The target is the transcriptional regulator MraZ.

Target sequence: MVQLLGEFDCKLDTKGRMMVPSNLKKQLPNVEQEGLVINRGFEKHLVIYPKKVWEGIVEELSKLNQYEKKTREFIRFFTRGATELTLDASGRVNLPKSLLEFAGIDGEVILSCQFDKIELWSKTAYDNLLDSEPEDFANLAEEVMGNKNRGEDGK

Starting minibinder sequence: GLRERMERRFRWLEALFLRAKARGDTPLARWAAAEMFKLLMRYARKAFGGQEKGYIAERFFDAFKEAASAGDLDRQLEVIREVLRRLLS

Backbone model:
Amino acid sequence: MVQLLGEFDCKLDTKGRMMVPSNLKKQLPNVEQEGLVINRGFEKHLVIYPKKVWEGIVEELSKLNQYEKKTREFIRFFTRGATELTLDASGRVNLPKSLLEFAGIDGEVILSCQFDKIELWSKTAYDNLLDSEPEDFANLAEEVMGNKNRGEDGK
Amino acid sequence: GLRERMERRFRWLEALFLRAKARGDTPLARWAAAEMFKLLMRYARKAFGGQEKGYIAERFFDAFKEAASAGDLDRQLEVIREVLRRLLS
Repeated sequence: MVQLLGEFDCKLDTKGRMMVPSNLKKQLPNVEQEGLVINRGFEKHLVIYPKKVWEGIVEELSKLNQYEKKTREFIRFFTRGATELTLDASGRVNLPKSLLEFAGIDGEVILSCQFDKIELWSKTAYDNLLDSEPEDFANLAEEVMGNKNRGEDGK
Repeated sequence: GLRERMERRFRWLEALFLRAKARGDTPLARWAAAEMFKLLMRYARKAFGGQEKGYIAERFFDAFKEAASAGDLDRQLEVIREVLRRLLS
């Protein structure tokens, strides 16, 4: 199981390209060959997955009961707009404009590693998020980890 | 302020890490350690951005990554605590 580490400040150029930080890139062996997938998050942010991680998620989704309408709607929503990213020769990735608009990203980006994936936030949204203090974080973590550690939205 | 909020969140994550480790919940302990290290990276840049101290957590990145890859929870916490100590000194 891969656990990606760190938090990185990044900037987009005028064409929506972002240099992948060196300390992140070295945690992604074969990223040039295997690639990355970016998609919308469940909040106003984006998520980058190593391609093998994304393929595992898609495999798990394929096991859900697709005779249920809500299951099909969720799968369609979750996978819609997912876009493959390829590093260029300079180590940059080109972020799709529609995804940047969804997440409100226009220049400064925070990459925050979460398990085997990377969240991308506008710097402003990320700063606002982290200024909030969870009063019952330990209780929340216990509830989530004890009840839903293999849940449908656990990644 | 900023330091107090960081220290409060650090104490929560450290307590979670220690409890998870004690009960053998290795995935939770590893997650808490990663969150502590991210917290210190962010605090350092926000509190000391532009100064050398603002990047001190990055100097320990390889040591933390190596401990995490080895599954060495004690070493992970040791690295995290050293970064914190240097940030608060």

All structures and changes in binding described here are computed predictions, with nothing measured in the lab.

Carrying W12R, the binder is predicted to bind worse than the starting design, which serves as the reference until a variant outranks it. Trp12, on the binder's first helix, rests against target Phe137. With arginine there, the binder cannot be placed reliably, so the new contacts are unknown. In this background, the aromatic contact may be hard to spare.

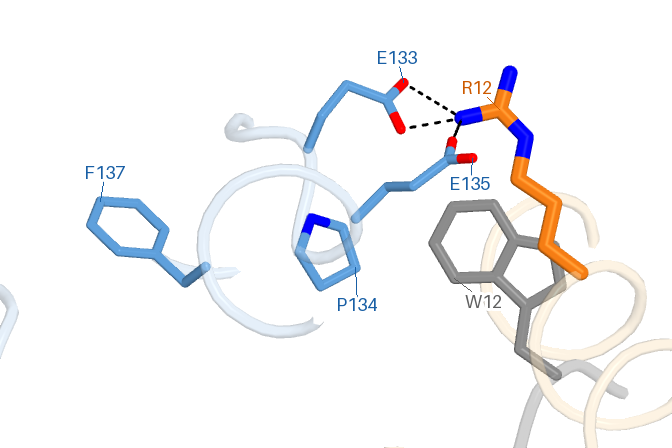
W12R beside target Glu133 and Phe137, with the old side chain in gray, the new one in orange and target residues in blue. These views use one predicted model apiece and draw its polar contacts as dashes; the text follows the consensus of the predictions, so the two can differ.

The R42A+R45Y variant is expected to associate less readily than the reference. On the binder's second helix, Arg42 lies against target Glu7, Tyr126 and Leu130, while Arg45 forms salt bridges with target Glu7 and Asp9. The variant has no dependable pose. Removing positive charge opposite an acidic strand is a plausible cost, though the step does not separate the two substitutions.

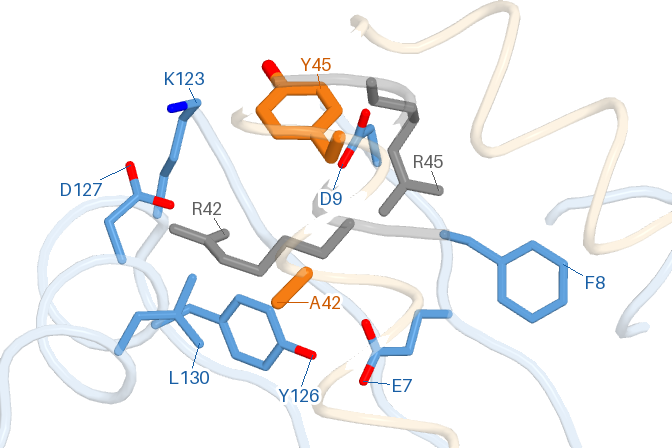
R42A+R45Y with target Glu7, Asp9, Tyr126 and Leu130.

In terms of predicted binding, M41W is a setback from the reference. Met41, also on the binder's second helix, sits against target Gly6, where the surface is essentially backbone. The variant's placement is uncertain, but a broad, rigid indole may fit there less easily than a flexible chain.

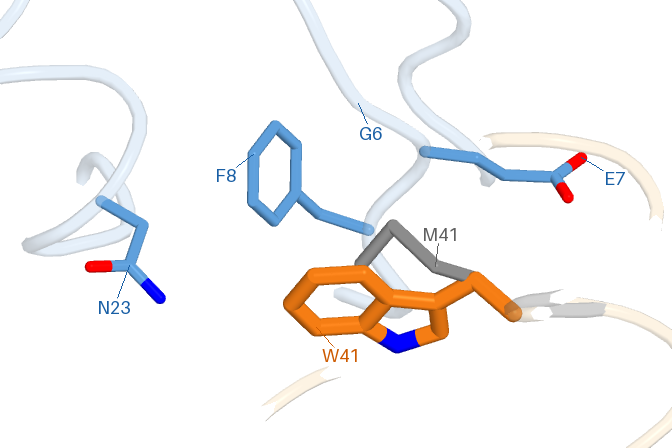
M41W, laid onto the earlier design's pose, near target Gly6, Glu7 and Phe8.

For L28M+R42K, the computed verdict is an impaired binder. In the reference, binder Leu28 meets target Met145, and binder Arg42 spans target Glu7, Tyr126 and Leu130. Both substitutions are conservative, yet no trustworthy complex emerges. Lysine keeps the charge but lacks arginine's flat guanidinium group, which may matter, although methionine could equally be responsible.

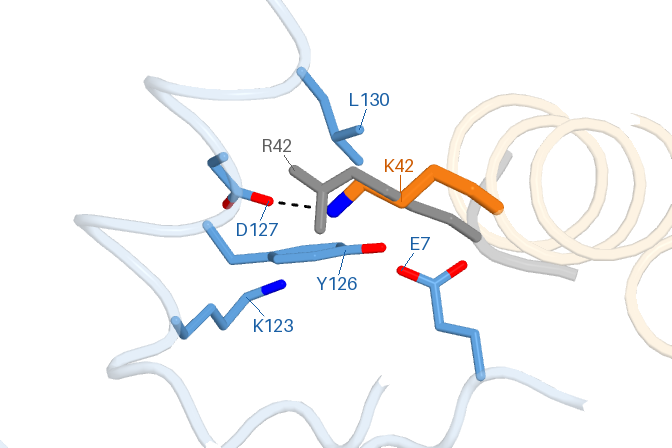
R42K among target Glu7, Tyr126 and Leu130.

Modelled binding after M41Q+S69R is better than that of the reference. Binder Gln41 keeps methionine's contact with target Gly6, extends to Glu7 and hydrogen bonds to its backbone. Position 69, on the binder's third helix, has no lasting contact as serine or arginine, and binder Arg19 loses its salt bridge to target Glu142. An amide pairing with the strand's backbone is the likelier source of the gain, though it is not tested alone. Both substitutions enter the reference.

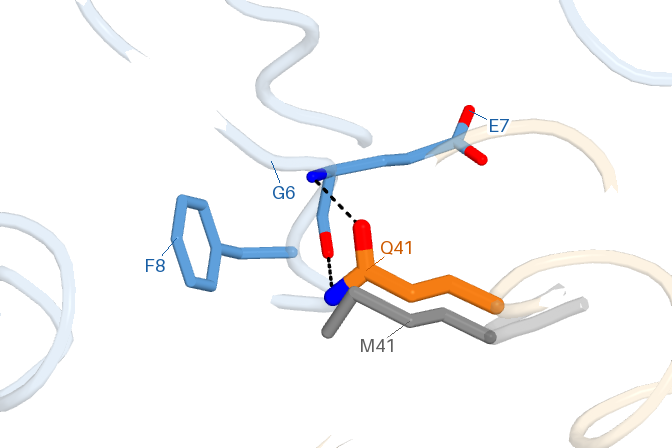
M41Q alongside target Gly6, Glu7 and Phe8.

E58V+F61I seems to hurt predicted binding severely. On the binder's third helix, Glu58 only grazes target Asn23, whereas Phe61 nestles among target Leu5, Phe8 and Asn23. The variant finds no reliable pose. A shorter, branched isoleucine probably cannot fill the ring's space, although a cost from valine is not excluded.

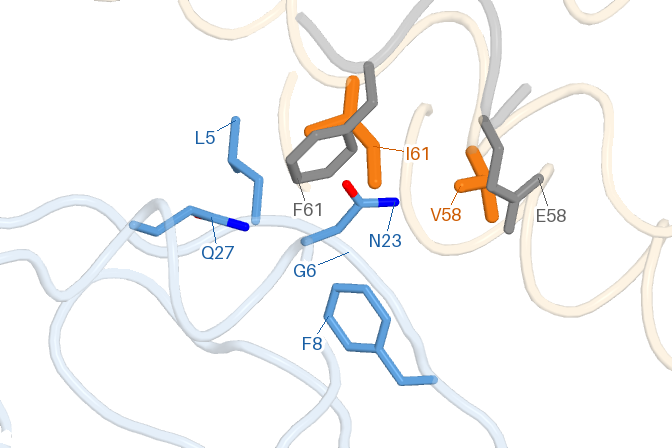
E58V+F61I with target Leu5, Phe8, Asn23 and Gln27.

With K65L, the binder is predicted to bind better than the reference. Lys65, on its third helix, lies against target Leu5 and Gln27; leucine lies against Lys26 and Gln27 instead. Binder Arg69 gains a hydrogen bond to the backbone of target Lys26, while binder Trp31 loses its hydrogen bond to target Gln114 and binder Gln41 its packing against target Glu7. A compact nonpolar side chain may suit the aliphatic stems along this target helix. K65L is carried forward.

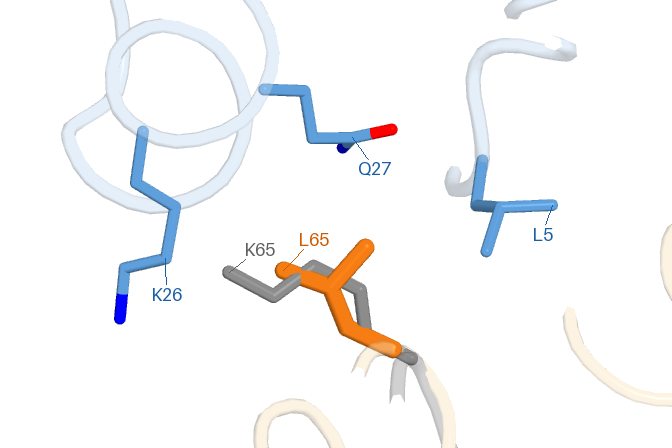
K65L near target Leu5, Lys26 and Gln27.

The R19N+R69Y variant is expected to associate about as readily as the reference, and is not kept. Binder position 19 has no persistent contact either way. Binder Tyr69 gives up the backbone hydrogen bond and merely brushes target Lys26 and Gln27, and binder Asp25 loses a salt bridge to target Lys148. Neither lost interaction appears essential.

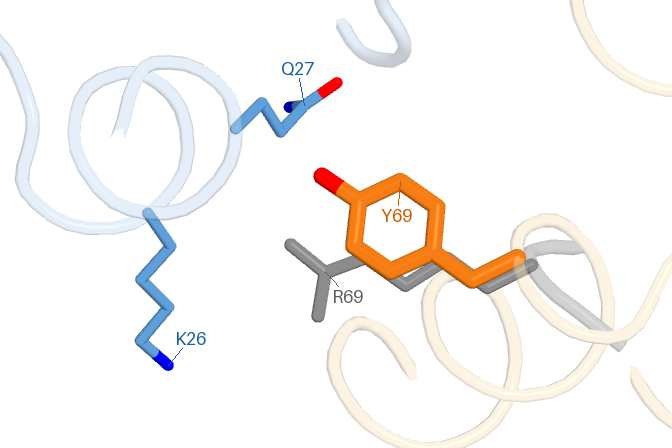
R69Y beside target Lys26 and Gln27.

For predicted binding, R45E+F61R is a large loss relative to the reference. Binder Arg45 pairs with target Asp9, and binder Phe61 contacts target Leu5, Gly6, Phe8 and Asn23. No credible pose remains, and either substitution could explain it: one points an acid at an acidic strand, and the other brings charge into a partly nonpolar pocket.

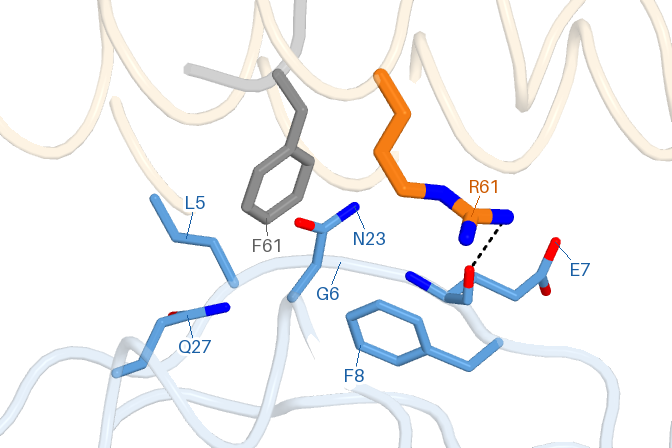
F61R among target Leu5, Gly6, Phe8 and Asn23.

The computed verdict on R23I+R69T is a roughly equivalent binder, so the reference stands. Arg23, on the binder's first helix, has no stable partner, and isoleucine only skims target Asn149. Binder Thr69 loses the hydrogen bond to target Lys26, again suggesting that it is dispensable. Elsewhere, binder Arg45 comes near the like-charged target Lys123, and binder Arg9 stops packing against target Glu133.

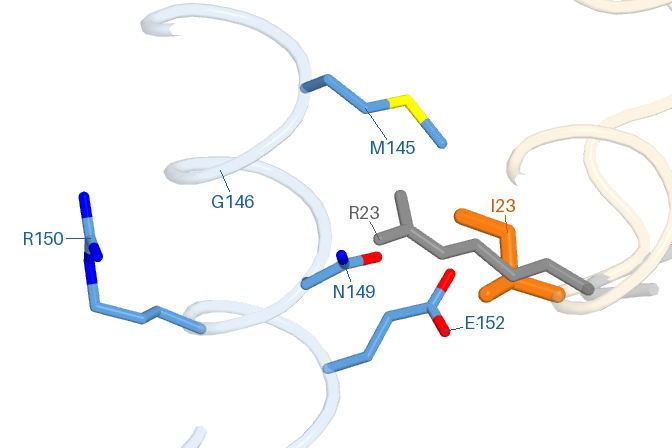
R23I near target Met145, Asn149 and Arg150.

Modelled binding after R19K+F61W is far worse than that of the reference. Binder Lys19 just reaches target Arg150, where arginine had no regular contact. Binder Trp61 keeps phenylalanine's partners and adds target Gln27, while binder Arg9 loses its packing against target Glu133. These contacts do not explain so large a drop. Since position 19 tolerates asparagine, an oversized ring at 61 is the likelier cause.

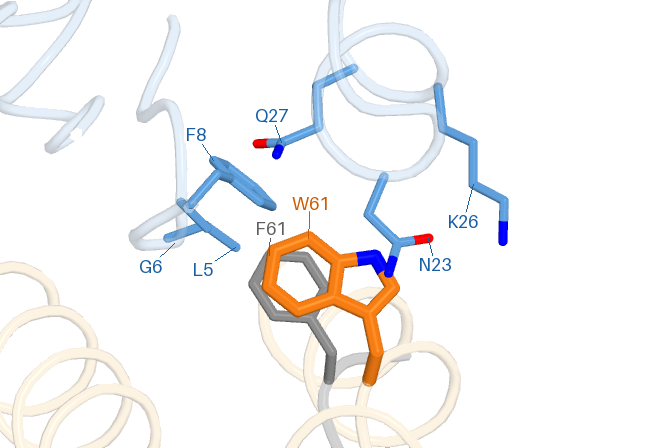
F61W with target Leu5, Phe8, Asn23 and Gln27.

R45A seems, by prediction, to hurt binding. Alanine removes both the packing and the salt bridge between binder Arg45 and target Asp9, and makes no lasting contact itself. A new salt bridge from binder Lys53 to target Glu7 apparently does not compensate. This step isolates position 45 and supports a long, positive side chain there.

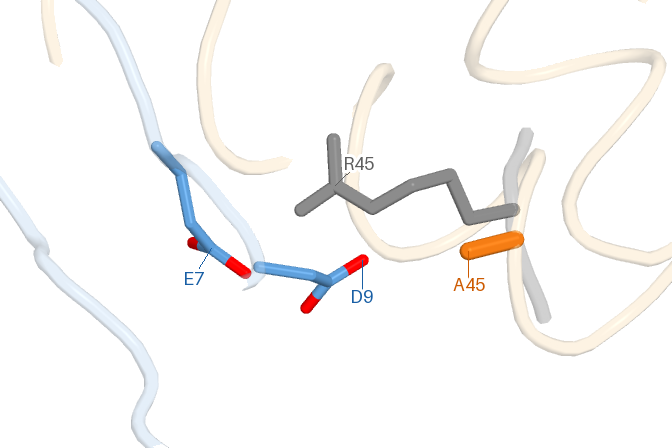
R45A opposite target Glu7 and Asp9.

Carrying F61Y, the binder is predicted to bind far worse than the reference. Its tyrosine still lies against target Phe8 and Asn23, and hydrogen bonds to target Gln27 and the backbone of Leu5 and Asn23. However, packing against target Leu5 and Gly6 disappears, as does binder Leu65's contact with target Lys26. The added hydroxyl may displace the ring, or cost more to bury than its hydrogen bonds repay.

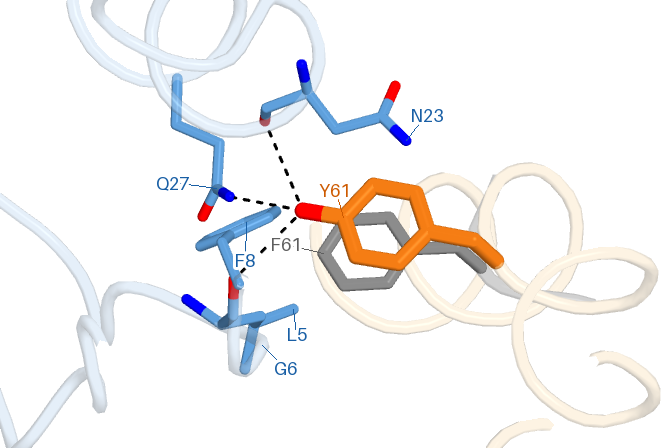
F61Y among target Leu5, Gly6, Phe8, Asn23 and Gln27.

The Q41H variant is expected to associate much less readily than the reference. Binder His41 retains the hydrogen bond to the backbone of target Glu7 and also packs there. Binder Arg9 trades its salt bridge with target Glu133 for contact with Leu130, and binder Arg45 loses packing against target Asp9. Binder Arg19 and Trp31 gain contacts with target Met145 and Gln114, respectively. This mixed exchange does not readily explain the loss; as with tryptophan, a rigid ring may suit the site poorly.

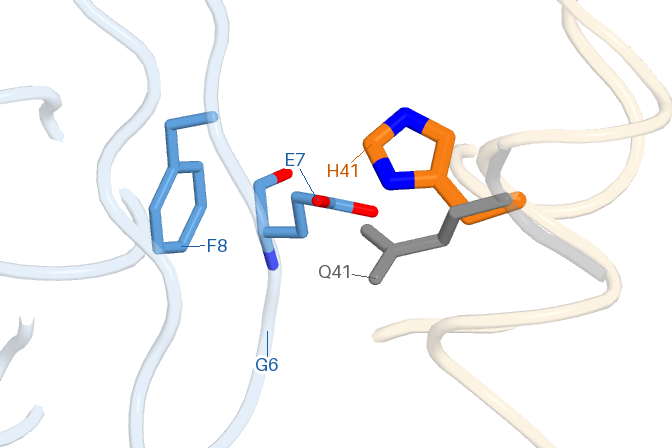
Q41H alongside target Gly6, Glu7 and Phe8.

In terms of predicted binding, W12R+R23E is an improvement over the reference. Binder Trp12 rests on target Phe137 and Ala141, whereas arginine hardly reaches Phe137, against which binder Leu13 now settles. Binder Glu23 forms a salt bridge with target Lys148, where arginine had no partner, and binder Gln41 regains packing against target Gly6 and Glu7. Because W12R alone ranks below the starting design, the new charge pair is an appealing explanation, but the background has changed too. Both substitutions join the reference.

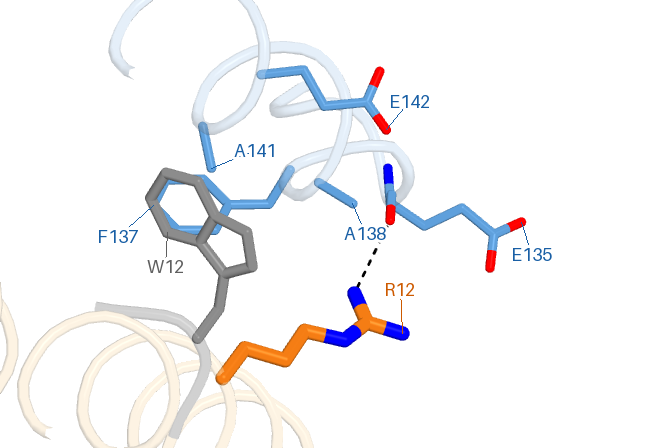
W12R near target Phe137, Ala141 and Glu142.

For R30Y, the computed verdict is a binder about equal to the reference, which stays unchanged. Arginine and tyrosine at this site on the binder's second helix both make only glancing contact with target Gln3, suggesting a peripheral position. Binder Phe61 loses contact with target Gln27 without evident cost.

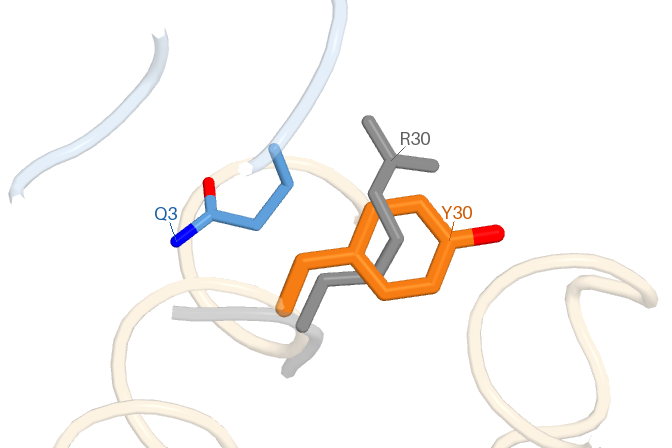
R30Y beside target Gln3.

Modelled binding after A34L+F64I is worse than that of the reference. Binder Leu34 presses against target Gln3 and Leu5, which alanine scarcely reaches, and binder Ile64 keeps phenylalanine's contact with target Leu5. Binder Arg30, Phe37 and Leu65 also gain contacts on this loop, but binder Leu13, Gln41 and Phe61 lose theirs with target Phe137, Gly6 and Gln27, respectively. Repacking around the loop may shift the binder at the expense of other sites, and neither substitution can be blamed alone.

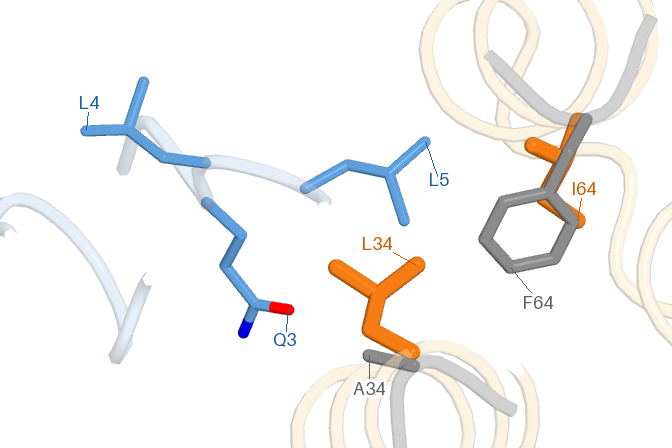
A34L+F64I with target Gln3, Leu4 and Leu5.

The best design overall carries W12R+R23E+M41Q+K65L+S69R. It is predicted to bind far better than the start, with a confidently modelled interface.

Final sequence: GLRERMERRFRRLEALFLRAKAEGDTPLARWAAAEMFKLLQRYARKAFGGQEKGYIAERFFDAFLEAARAGDLDRQLEVIREVLRRLLS

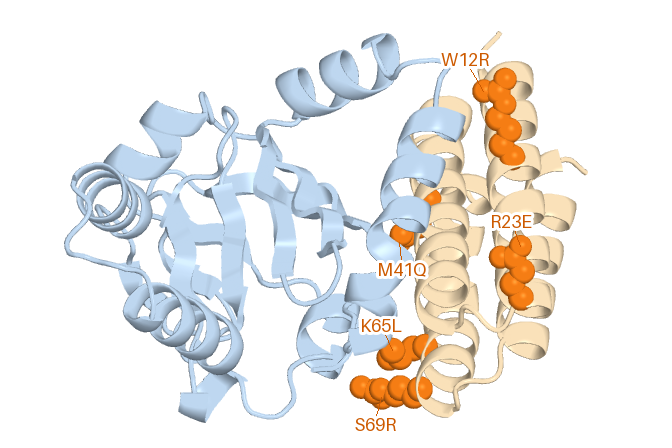
The whole final complex, with the target in pale blue, the binder in pale orange and side chains that differ from the start as orange spheres.

Against MraZ, the predictions favor phenylalanine at binder position 61, seated among target Leu5, Gly6, Phe8, Asn23 and Gln27. Every variant replacing it fares far worse, although only tyrosine is tested alone. Nearby, they favor leucine over lysine at 65, against the target helix bearing Lys26 and Gln27. Along the target's acidic strand, they favor a flexible amide at 41 that reaches the Glu7 backbone, arginine at 45 opposite Asp9 and, on evidence from paired substitutions, arginine at 42.

Glutamate at binder position 23, facing target Lys148, is favored in combination with Arg12. Binder Leu13, Leu28 and Trp31 cover target Phe137, Met145 and Phe115, while binder Glu35, Lys38, Lys46 and Asp62 supply polar contacts, though none of these seven is tested alone. Binder positions 19, 30 and 69 appear more permissive. The predictions argue against rings at 41, removing positive charge from the strand-facing arginines, and combining leucine at 34 with isoleucine at 64. They also caution against judging a substitution by its added contacts, since several variants gain packing or hydrogen bonds and still rank lower.